A tryptophan in a loop of the ribonuclease VapC from Clostridia, with a proline beside it, marked one end of a largely helical site that mixed nonpolar side chains with glutamates. The binder was a nanobody, numbered here sequentially along its chain. All structures came from modelling, and their effects on binding were predicted rather than measured.

Target sequence: MKNSPKCYILDSYAVLCYLQNEPGAQEVEAILKEAQRGRAKIYITWVNLGEVYYRVWREYGKDEAAEIIELVQAWPVELLVADARLTLAAAAIKAQNRLAYADGFAIAAAELHKGLLVTGDPEIKKASRKLGFEIIWLE

Starting nanobody: QVQLVESGGGLVRTGGSLRLSCAASGSDFLNRLYKWYRQAPGLQREWIATIDNFDRIKYASSVEGRFTGSRENEETVYLYLNNLEPEDTAVYYCEVRIPLLFQDYWGQGTQVTVSS

This is the structural model for those sequences.
């Protein structure tokens, strides 16, 4: 039986975890290396990348945030635009769950692409049990 | 505790080639950006290349087409200097930058001298 490449979604937690070398960073790097080799597909929504942007800006300043966005755009990932399909899927998740809107986008991307959501966010882990999507837990 | 050692410099004739290497040890950081710089006497340090952890390489326009970077592994990168000119005479430095940890490590440099 021939296996399709695994599909992963990185949320802002996963991106920052890797960039800050926090526990779980090695798992994120391994996934990125698989995508570099063509053995995995990785998505990050622009909404979740926007969260990385404003969090880096708030803590380290605008210039550092701009540098990080340029860096992530060079990663072996596909950056998803929040089109109508993704946005309404995220909104449906938000309407039915007490989650940040950006978390809804990460979850919606995982469901639409049948991928594994890579995160260490406890609220997303709680949602995965309720909604049945799969996660790769960091930490 | 990261140690950075550049090597491969020397004296070469105009039109010649050298391979510089940068070896970084003593760290288990995963997201390393390697950067090459050079500094001629009396001038400011000039950025010449950046090599990321996914082997993506950017070059300064002053060296594009003549210099080629590569990564051997997590700890070692190279810079191939081709078609060297006397204006390329400089001390060449390697920097390892780890984003968001604000950790920058520099080597002591390796001298490249290009004679006419």
């Amino acid at each position: 039986m021939k296996n399709s490449p695994k599909c992963y979604i990185l949320d802002s937690y996963a991106v920052l975890c890797y960039l800050q070398n926090e526990p779980g960073a090695q798992e994120v790097e391994a996934i990125l290396k698989e995508a570099q080799r063509g053995r995995a597909k990785i998505y990050i929504t622009w909404v979740n990348l926007g969260e990385v942007y404003y969090r880096v800006w708030r803590e380290y300043g605008k210039d550092e945030a701009a540098e990080i966005i340029e860096l992530v755009q060079a990663w072996p990932v596909e950056l998803l635009v929040a089109d109508a399909r993704l946005t309404l899927a995220a909104a449906a998740i938000k309407a039915q769950n007490r989650l940040a809107y950006a978390d809804g986008f990460a979850i919606a991307a995982a469901e639409l692409h049948k991928g594994l959501l890579v995160t260490g966010d406890p609220e997303i882990k709680k949602a995965s049990r309720k909604l049945g999507f799969e996660i790769i837990w960091l930490e | 505790q990261v140690q950075l050692v550049e090597s491969g410099g020397g004296l070469v004739r105009t039109g010649g080639s050298l391979r510089l290497s940068c070896a970084a040890s003593g760290s288990d950081f995963l997201n390393r950006l390697y950067k090459w710089y050079r500094q001629a006497p009396g001038l400011q340090r000039e950025w010449i290349a950046t090599i990321d952890n996914f082997d993506r390489i950017k070059y300064a326009s002053s060296v594009e087409g003549r210099f080629t970077g590569s990564r051997e592994n997590e700890e070692t990168v190279y810079l191939y200097l081709n078609n060297l000119e006397p204006e390329d005479t400089a001390v060449y430095y390697c920097e390892v930058r780890i984003p968001l940890l604000f950790q920058d490590y520099w080597g002591q440099g390796t001298q490249v001298t290009v004679s006419s």

## Design 1: Arg97Ser

The binder's Arg97, in CDR3, formed salt bridges with the target's Glu64 and Glu67. With serine in its place, predicted binding was essentially unchanged. Ser97 made no lasting contact, while the binder's Pro99 settled against the target's Leu71. The salt bridges may have been worth little, as is common where water competes for charges.

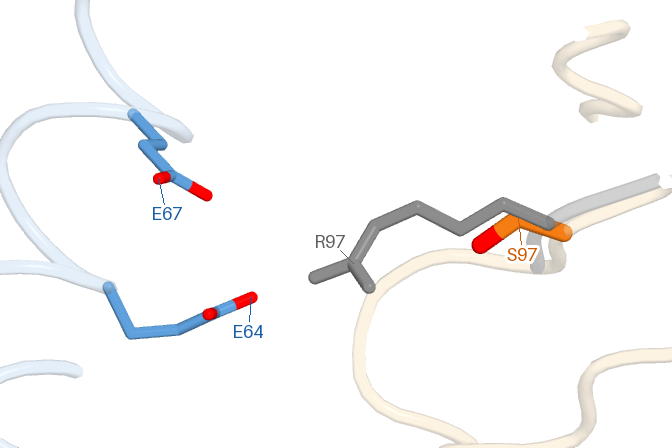
Arg97Ser near Glu64 and Glu67, with the old side chain in gray, the new one in orange and target residues in blue. The close-ups each come from a single predicted structure, whose polar contacts are dashed; a bond that most other predictions lack is treated as absent in the text.

## Design 2: Phe29Leu

Phe29 in CDR1 rested against the target's Asn21. The modelled interface was about as good with leucine. Leu29 lost that contact and the binder's Asn53 lost its hydrogen bond to the target's Glu29, but binder residues Lys35 and Pro99 reached Glu67 and Leu71, respectively. These shifts may have balanced out.

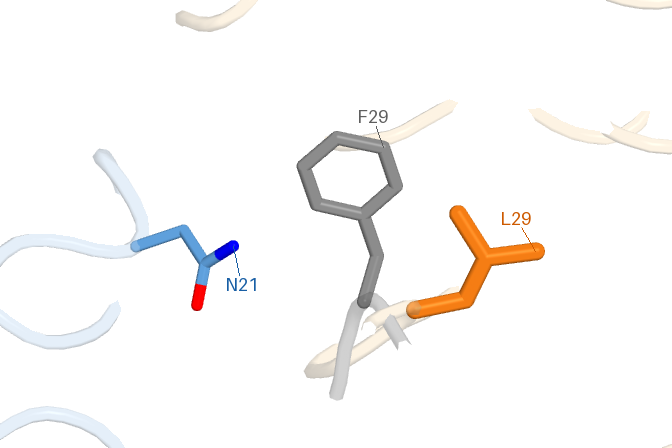
Phe29Leu beside the target's Asn21.

## Design 3: Phe54Met+Leu101Ala

Phe54 in CDR2 lay among the target's Tyr18, Leu32, Lys33, Gln36, Trp75 and Pro76, its backbone hydrogen-bonded to Gln36; Leu101 in CDR3 touched the target's Gln20. The paired substitution reduced predicted binding. No reliable binding geometry emerged. Losing the well-surrounded ring was a plausible cause, though the two effects could not be separated.

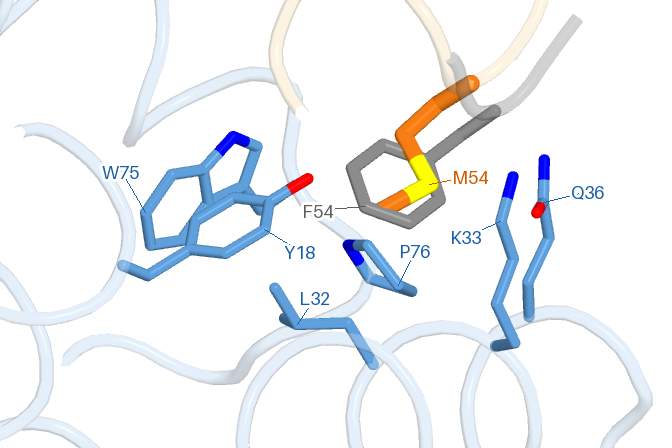
Phe54Met with the target's Tyr18, Leu32, Lys33, Gln36, Trp75 and Pro76.

## Design 4: Asn53Trp

Asn53 in CDR2 hydrogen-bonded to the target's Tyr18 and Glu29, and through its backbone to Lys33. The modelled interface deteriorated sharply with tryptophan. The nanobody could not be placed with confidence, perhaps because the indole was too bulky for this position.

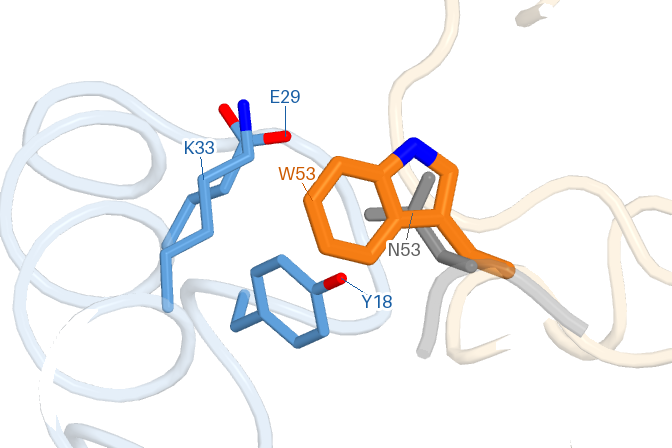
Asn53Trp near the target's Tyr18, Glu29 and Lys33.

## Design 5: Phe102Asn

The ring of Phe102 in CDR3 leaned on the target's Tyr60 and Glu64. Asparagine left predicted binding much as it was. Asn102 held no steady contact, but the binder's Lys35 paired with Glu67 and its Leu100 backbone bonded to Glu64. The ring appeared dispensable.

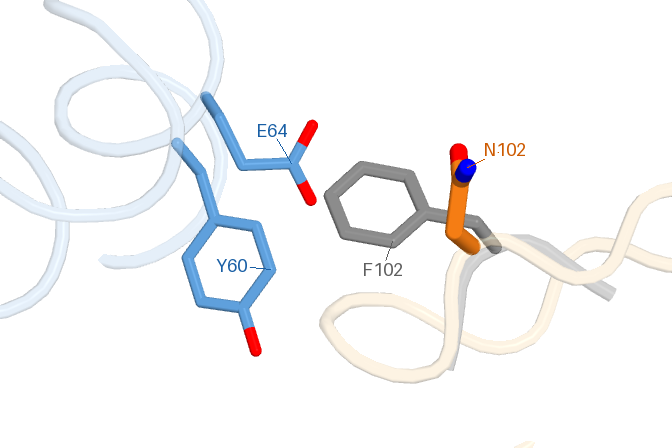
Phe102Asn beside the target's Tyr60 and Glu64.

## Design 6: Leu101Asn

The binder's Leu101 touched only the target's Gln20. After this substitution the modelled interface held level. Asn101 disengaged, while the backbones of binder residues Asp28 and Leu100 bonded to Asn21 and Glu64, respectively, and Pro99 met Leu71. A leucine against a polar side chain had probably contributed little.

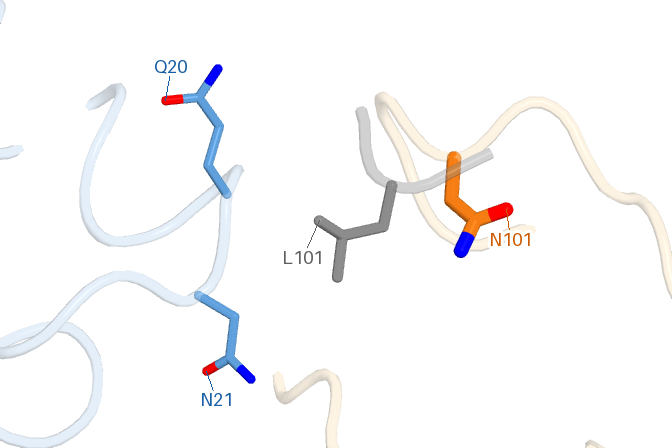
Leu101Asn near the target's Gln20 and Asn21.

## Design 7: Phe54Tyr

This substitution added just a hydroxyl to the binder ring that sat among the target's Tyr18, Leu32, Trp75 and their neighbors. Predicted binding was greatly reduced. Modelling gave no dependable arrangement of the complex. The pocket may have lacked either room or a hydrogen-bond partner for the hydroxyl, which is costly to strip of water.

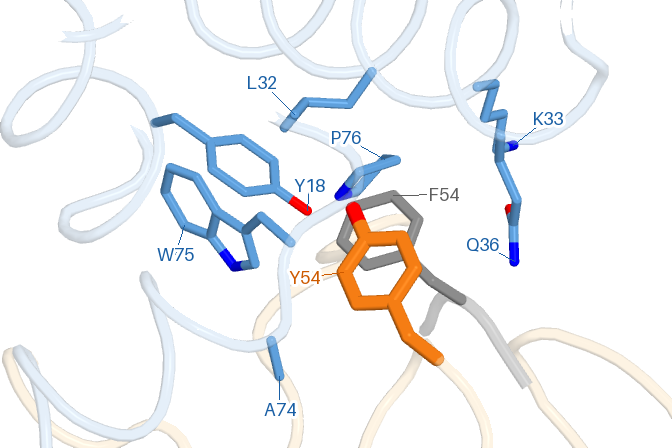
Phe54Tyr among target residues including Tyr18, Leu32, Ala74, Trp75 and Pro76.

## Design 8: Arg56Ala+Gln103Leu

Arg56 in CDR2 lay against the target's Ala74 and hydrogen-bonded to its backbone, whereas Gln103 in CDR3 had no regular target partner. The modelled interface improved greatly, and this design became the running best. Ala56 only grazed Ala74, and Leu103 stayed off the target. The contacts did not explain the gain, and neither substitution was tested alone.

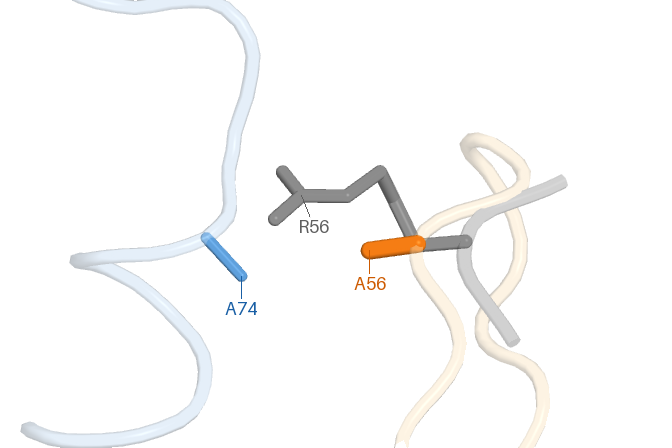
Arg56Ala beside the target's Ala74.

## Design 9: Phe29Ala+Phe54Leu

In the running best, the binder's Phe29 merely brushed the target's Asn21, while Phe54 still occupied the pocket by Trp75. Replacing both reduced predicted binding steeply. No trustworthy pose was found. Leucine probably filled the pocket less well than a flat ring, although Ala29 may have contributed.

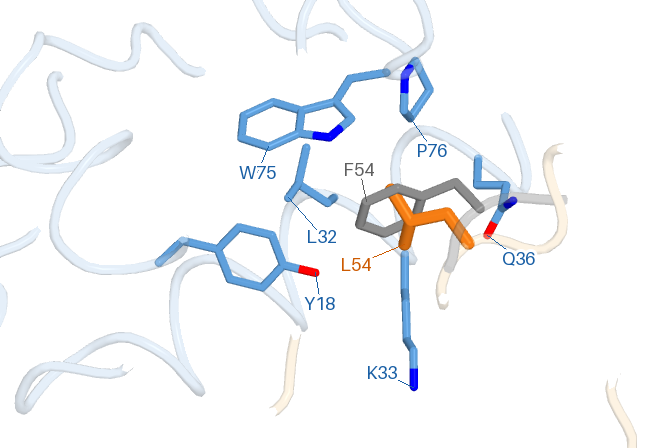
Phe54Leu with the target's Tyr18, Leu32, Lys33, Gln36, Trp75 and Pro76.

## Design 10: Leu30Gln+Phe54Trp

Leu30 in CDR1 nestled against the target's Tyr18, Ala25, Gln26 and Glu29, and the binder's Phe54 met Tyr18 too. A large deterioration of the modelled interface followed. Gln30 kept only Tyr18 and Glu29; Trp54 lost Tyr18 and the backbone bond to Gln36. The binder's Asn53 lost all its hydrogen bonds to the target, though Leu100 gained a backbone bond to Glu64. The larger ring may have displaced CDR2, but either substitution could have been responsible.

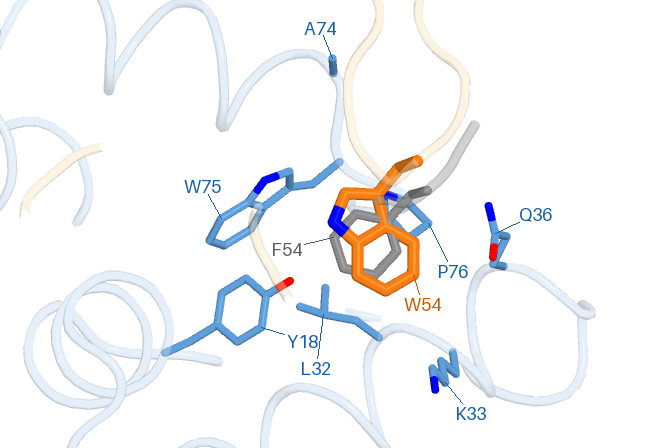
Phe54Trp among target residues including Tyr18, Leu32, Gln36, Trp75 and Pro76.

## Design 11: Leu30Asn

Here the binder's Leu30, lying on the target's Tyr18, Ala25, Gln26 and Glu29, was replaced alone. Predicted binding was reduced. Asn30 hydrogen-bonded to Glu29 and, by its backbone, to Tyr18, but left Ala25 and Gln26. The binder's Phe29 also pressed on Asn21, and its Asn31 bonded to the Leu19 backbone. The new polar bonds apparently did not repay the lost nonpolar packing.

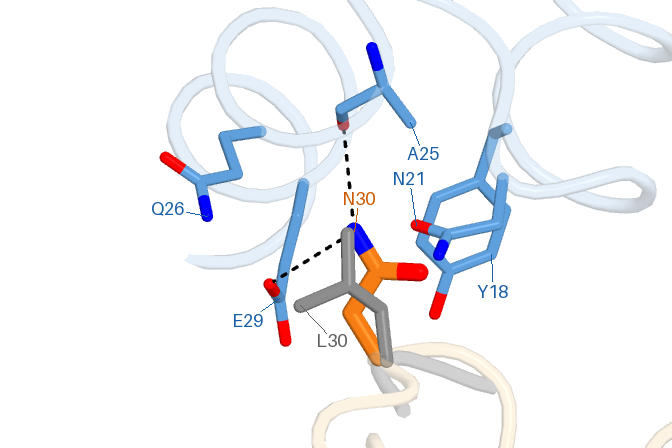
Leu30Asn with the target's Tyr18, Asn21, Ala25, Gln26 and Glu29.

## Design 12: Leu100Ile

Leu100 in CDR3 fitted among the target's Leu19, Gln20, Val56, Tyr60 and Ile68. With its isomer, the modelled interface deteriorated. Ile100 gained a backbone bond to Glu64 and kept those neighbors except Val56. Branching nearer the backbone probably kept it from reaching as deeply.

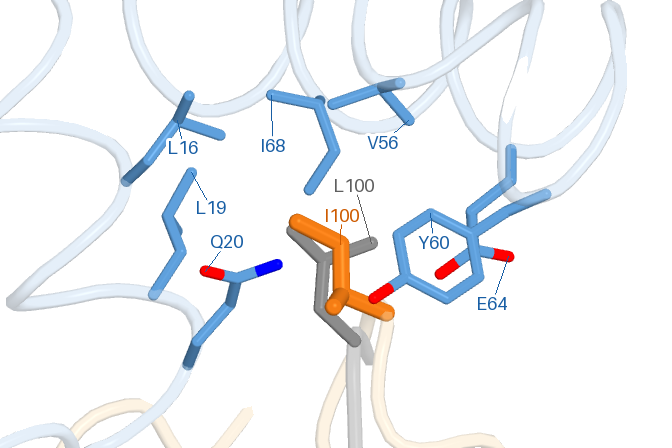
Leu100Ile among target residues including Leu19, Gln20, Val56, Tyr60 and Ile68.

## Design 13: Asn53Ser

The binder's Asn53 still bonded to the target's Tyr18, Glu29 and Lys33. Serine improved predicted binding, and the substitution joined the running best. Ser53 retained only the backbone bond to Lys33. Lost bonds could not explain a gain; given the result with tryptophan, a smaller side chain may simply have fitted better.

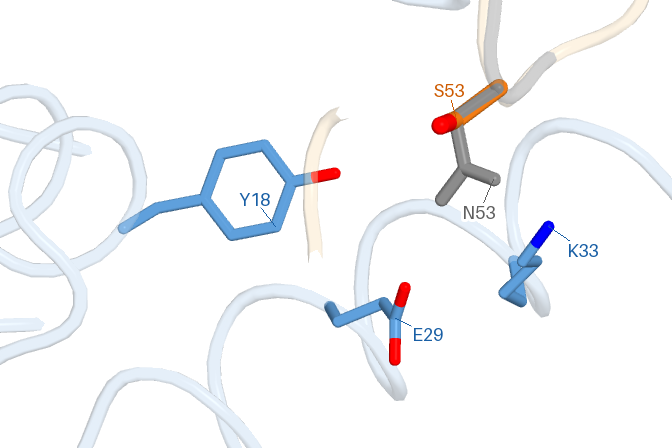
Asn53Ser near the target's Tyr18, Glu29 and Lys33.

## Design 14: Leu30Asp+Asp55Leu

The binder's Leu30 covered the patch around the target's Ala25 and Glu29, and Asp55 in CDR2 now hydrogen-bonded to Gln36. Predicted binding was markedly reduced by the pair. The pose became uncertain. Asp30 would have brought like charge near Glu29, and Leu55 had no side-chain group to bond with Gln36; either might have mattered.

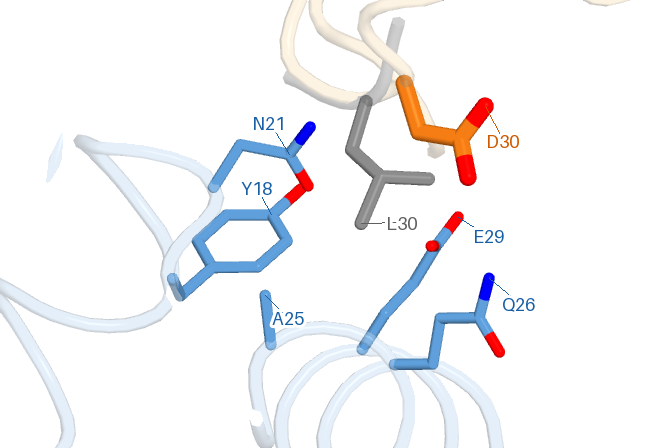
Leu30Asp with the target's Tyr18, Asn21, Ala25, Gln26 and Glu29.

## Design 15: Phe54Met+Asp55Gly

The binder's Phe54 filled the pocket by Trp75, and both it and Asp55 bonded to the target's Gln36. The modelled interface deteriorated severely. Met54 kept Leu32, Pro76 and the backbone bond but lost Tyr18, Lys33 and Trp75, while Gly55 scarcely reached Gln36. Among other shifts, the binder's Ser53 traded its bond to Lys33 for one to Tyr18. An underfilled pocket and a looser loop were both plausible causes.

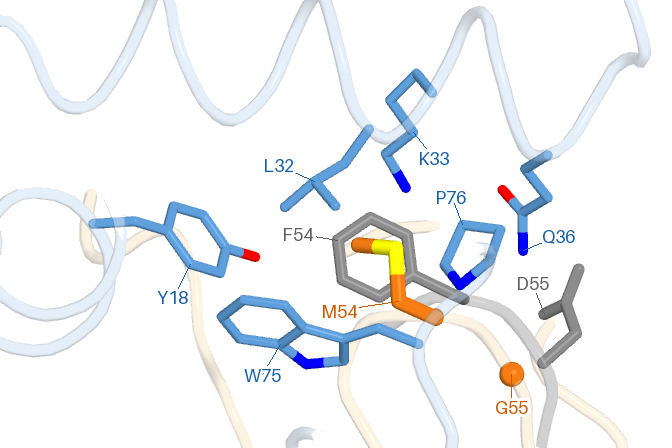
Phe54Met and Asp55Gly near the target's Tyr18, Leu32, Lys33, Gln36, Trp75 and Pro76.

## Design 16: Phe102Gly

This substitution removed the binder side chain that lay on the target's Tyr60 and Glu64. Predicted binding was about the same. Gly102 had no persistent contact, and the binder's Leu100 backbone bonded to Glu64. As with asparagine, the ring seemed unnecessary.

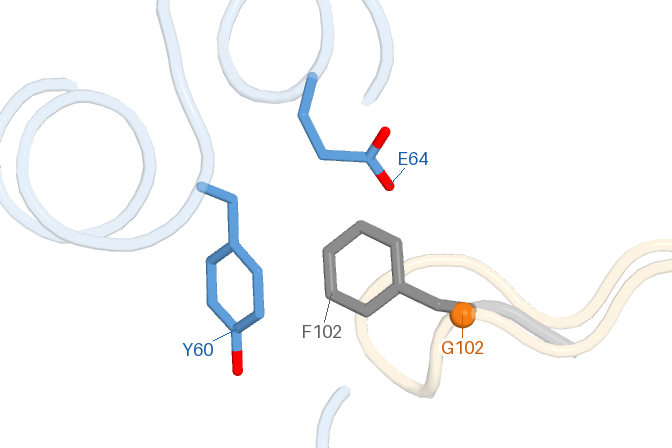
Phe102Gly beside the target's Tyr60 and Glu64.

## What the predictions favored

The best design overall was design 13, carrying Asn53Ser+Arg56Ala+Gln103Leu. Its predicted binding was greatly improved over the start, with moderate confidence in the modelled interface.

Final nanobody: QVQLVESGGGLVRTGGSLRLSCAASGSDFLNRLYKWYRQAPGLQREWIATIDSFDAIKYASSVEGRFTGSRENEETVYLYLNNLEPEDTAVYYCEVRIPLLFLDYWGQGTQVTVSS

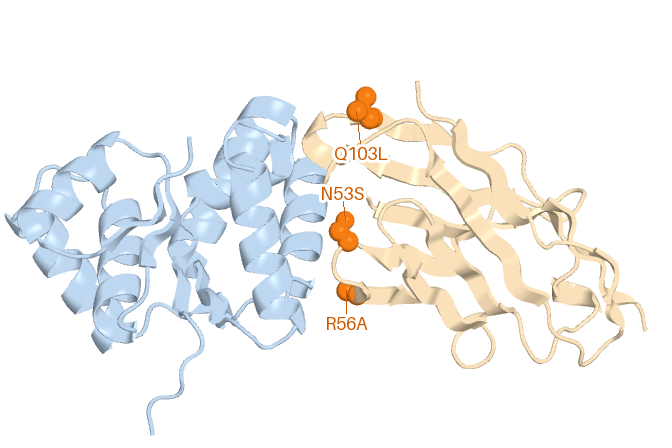
The final complex, with the target in pale blue, the binder in pale orange and side chains that differ from the start as orange spheres.

The predictions favored three nonpolar anchors on the binder: Phe54 in the pocket by the target's Trp75, Leu30 against Tyr18 and Ala25, and Leu100 reaching Val56. They also favored a small serine at binder position 53, and Ala56 together with Leu103. Asp55, bonded to the target's Gln36, seemed worth keeping, although it was never changed alone. Binder positions 29, 97, 101 and 102 tolerated the single substitutions tried.

The changes to avoid were bulk at position 53, polar side chains at 30, isoleucine at 100 and any of the tested departures from phenylalanine at 54, where only tyrosine was tried in isolation. In these models, the target rewarded closely fitting nonpolar side chains more than added hydrogen bonds.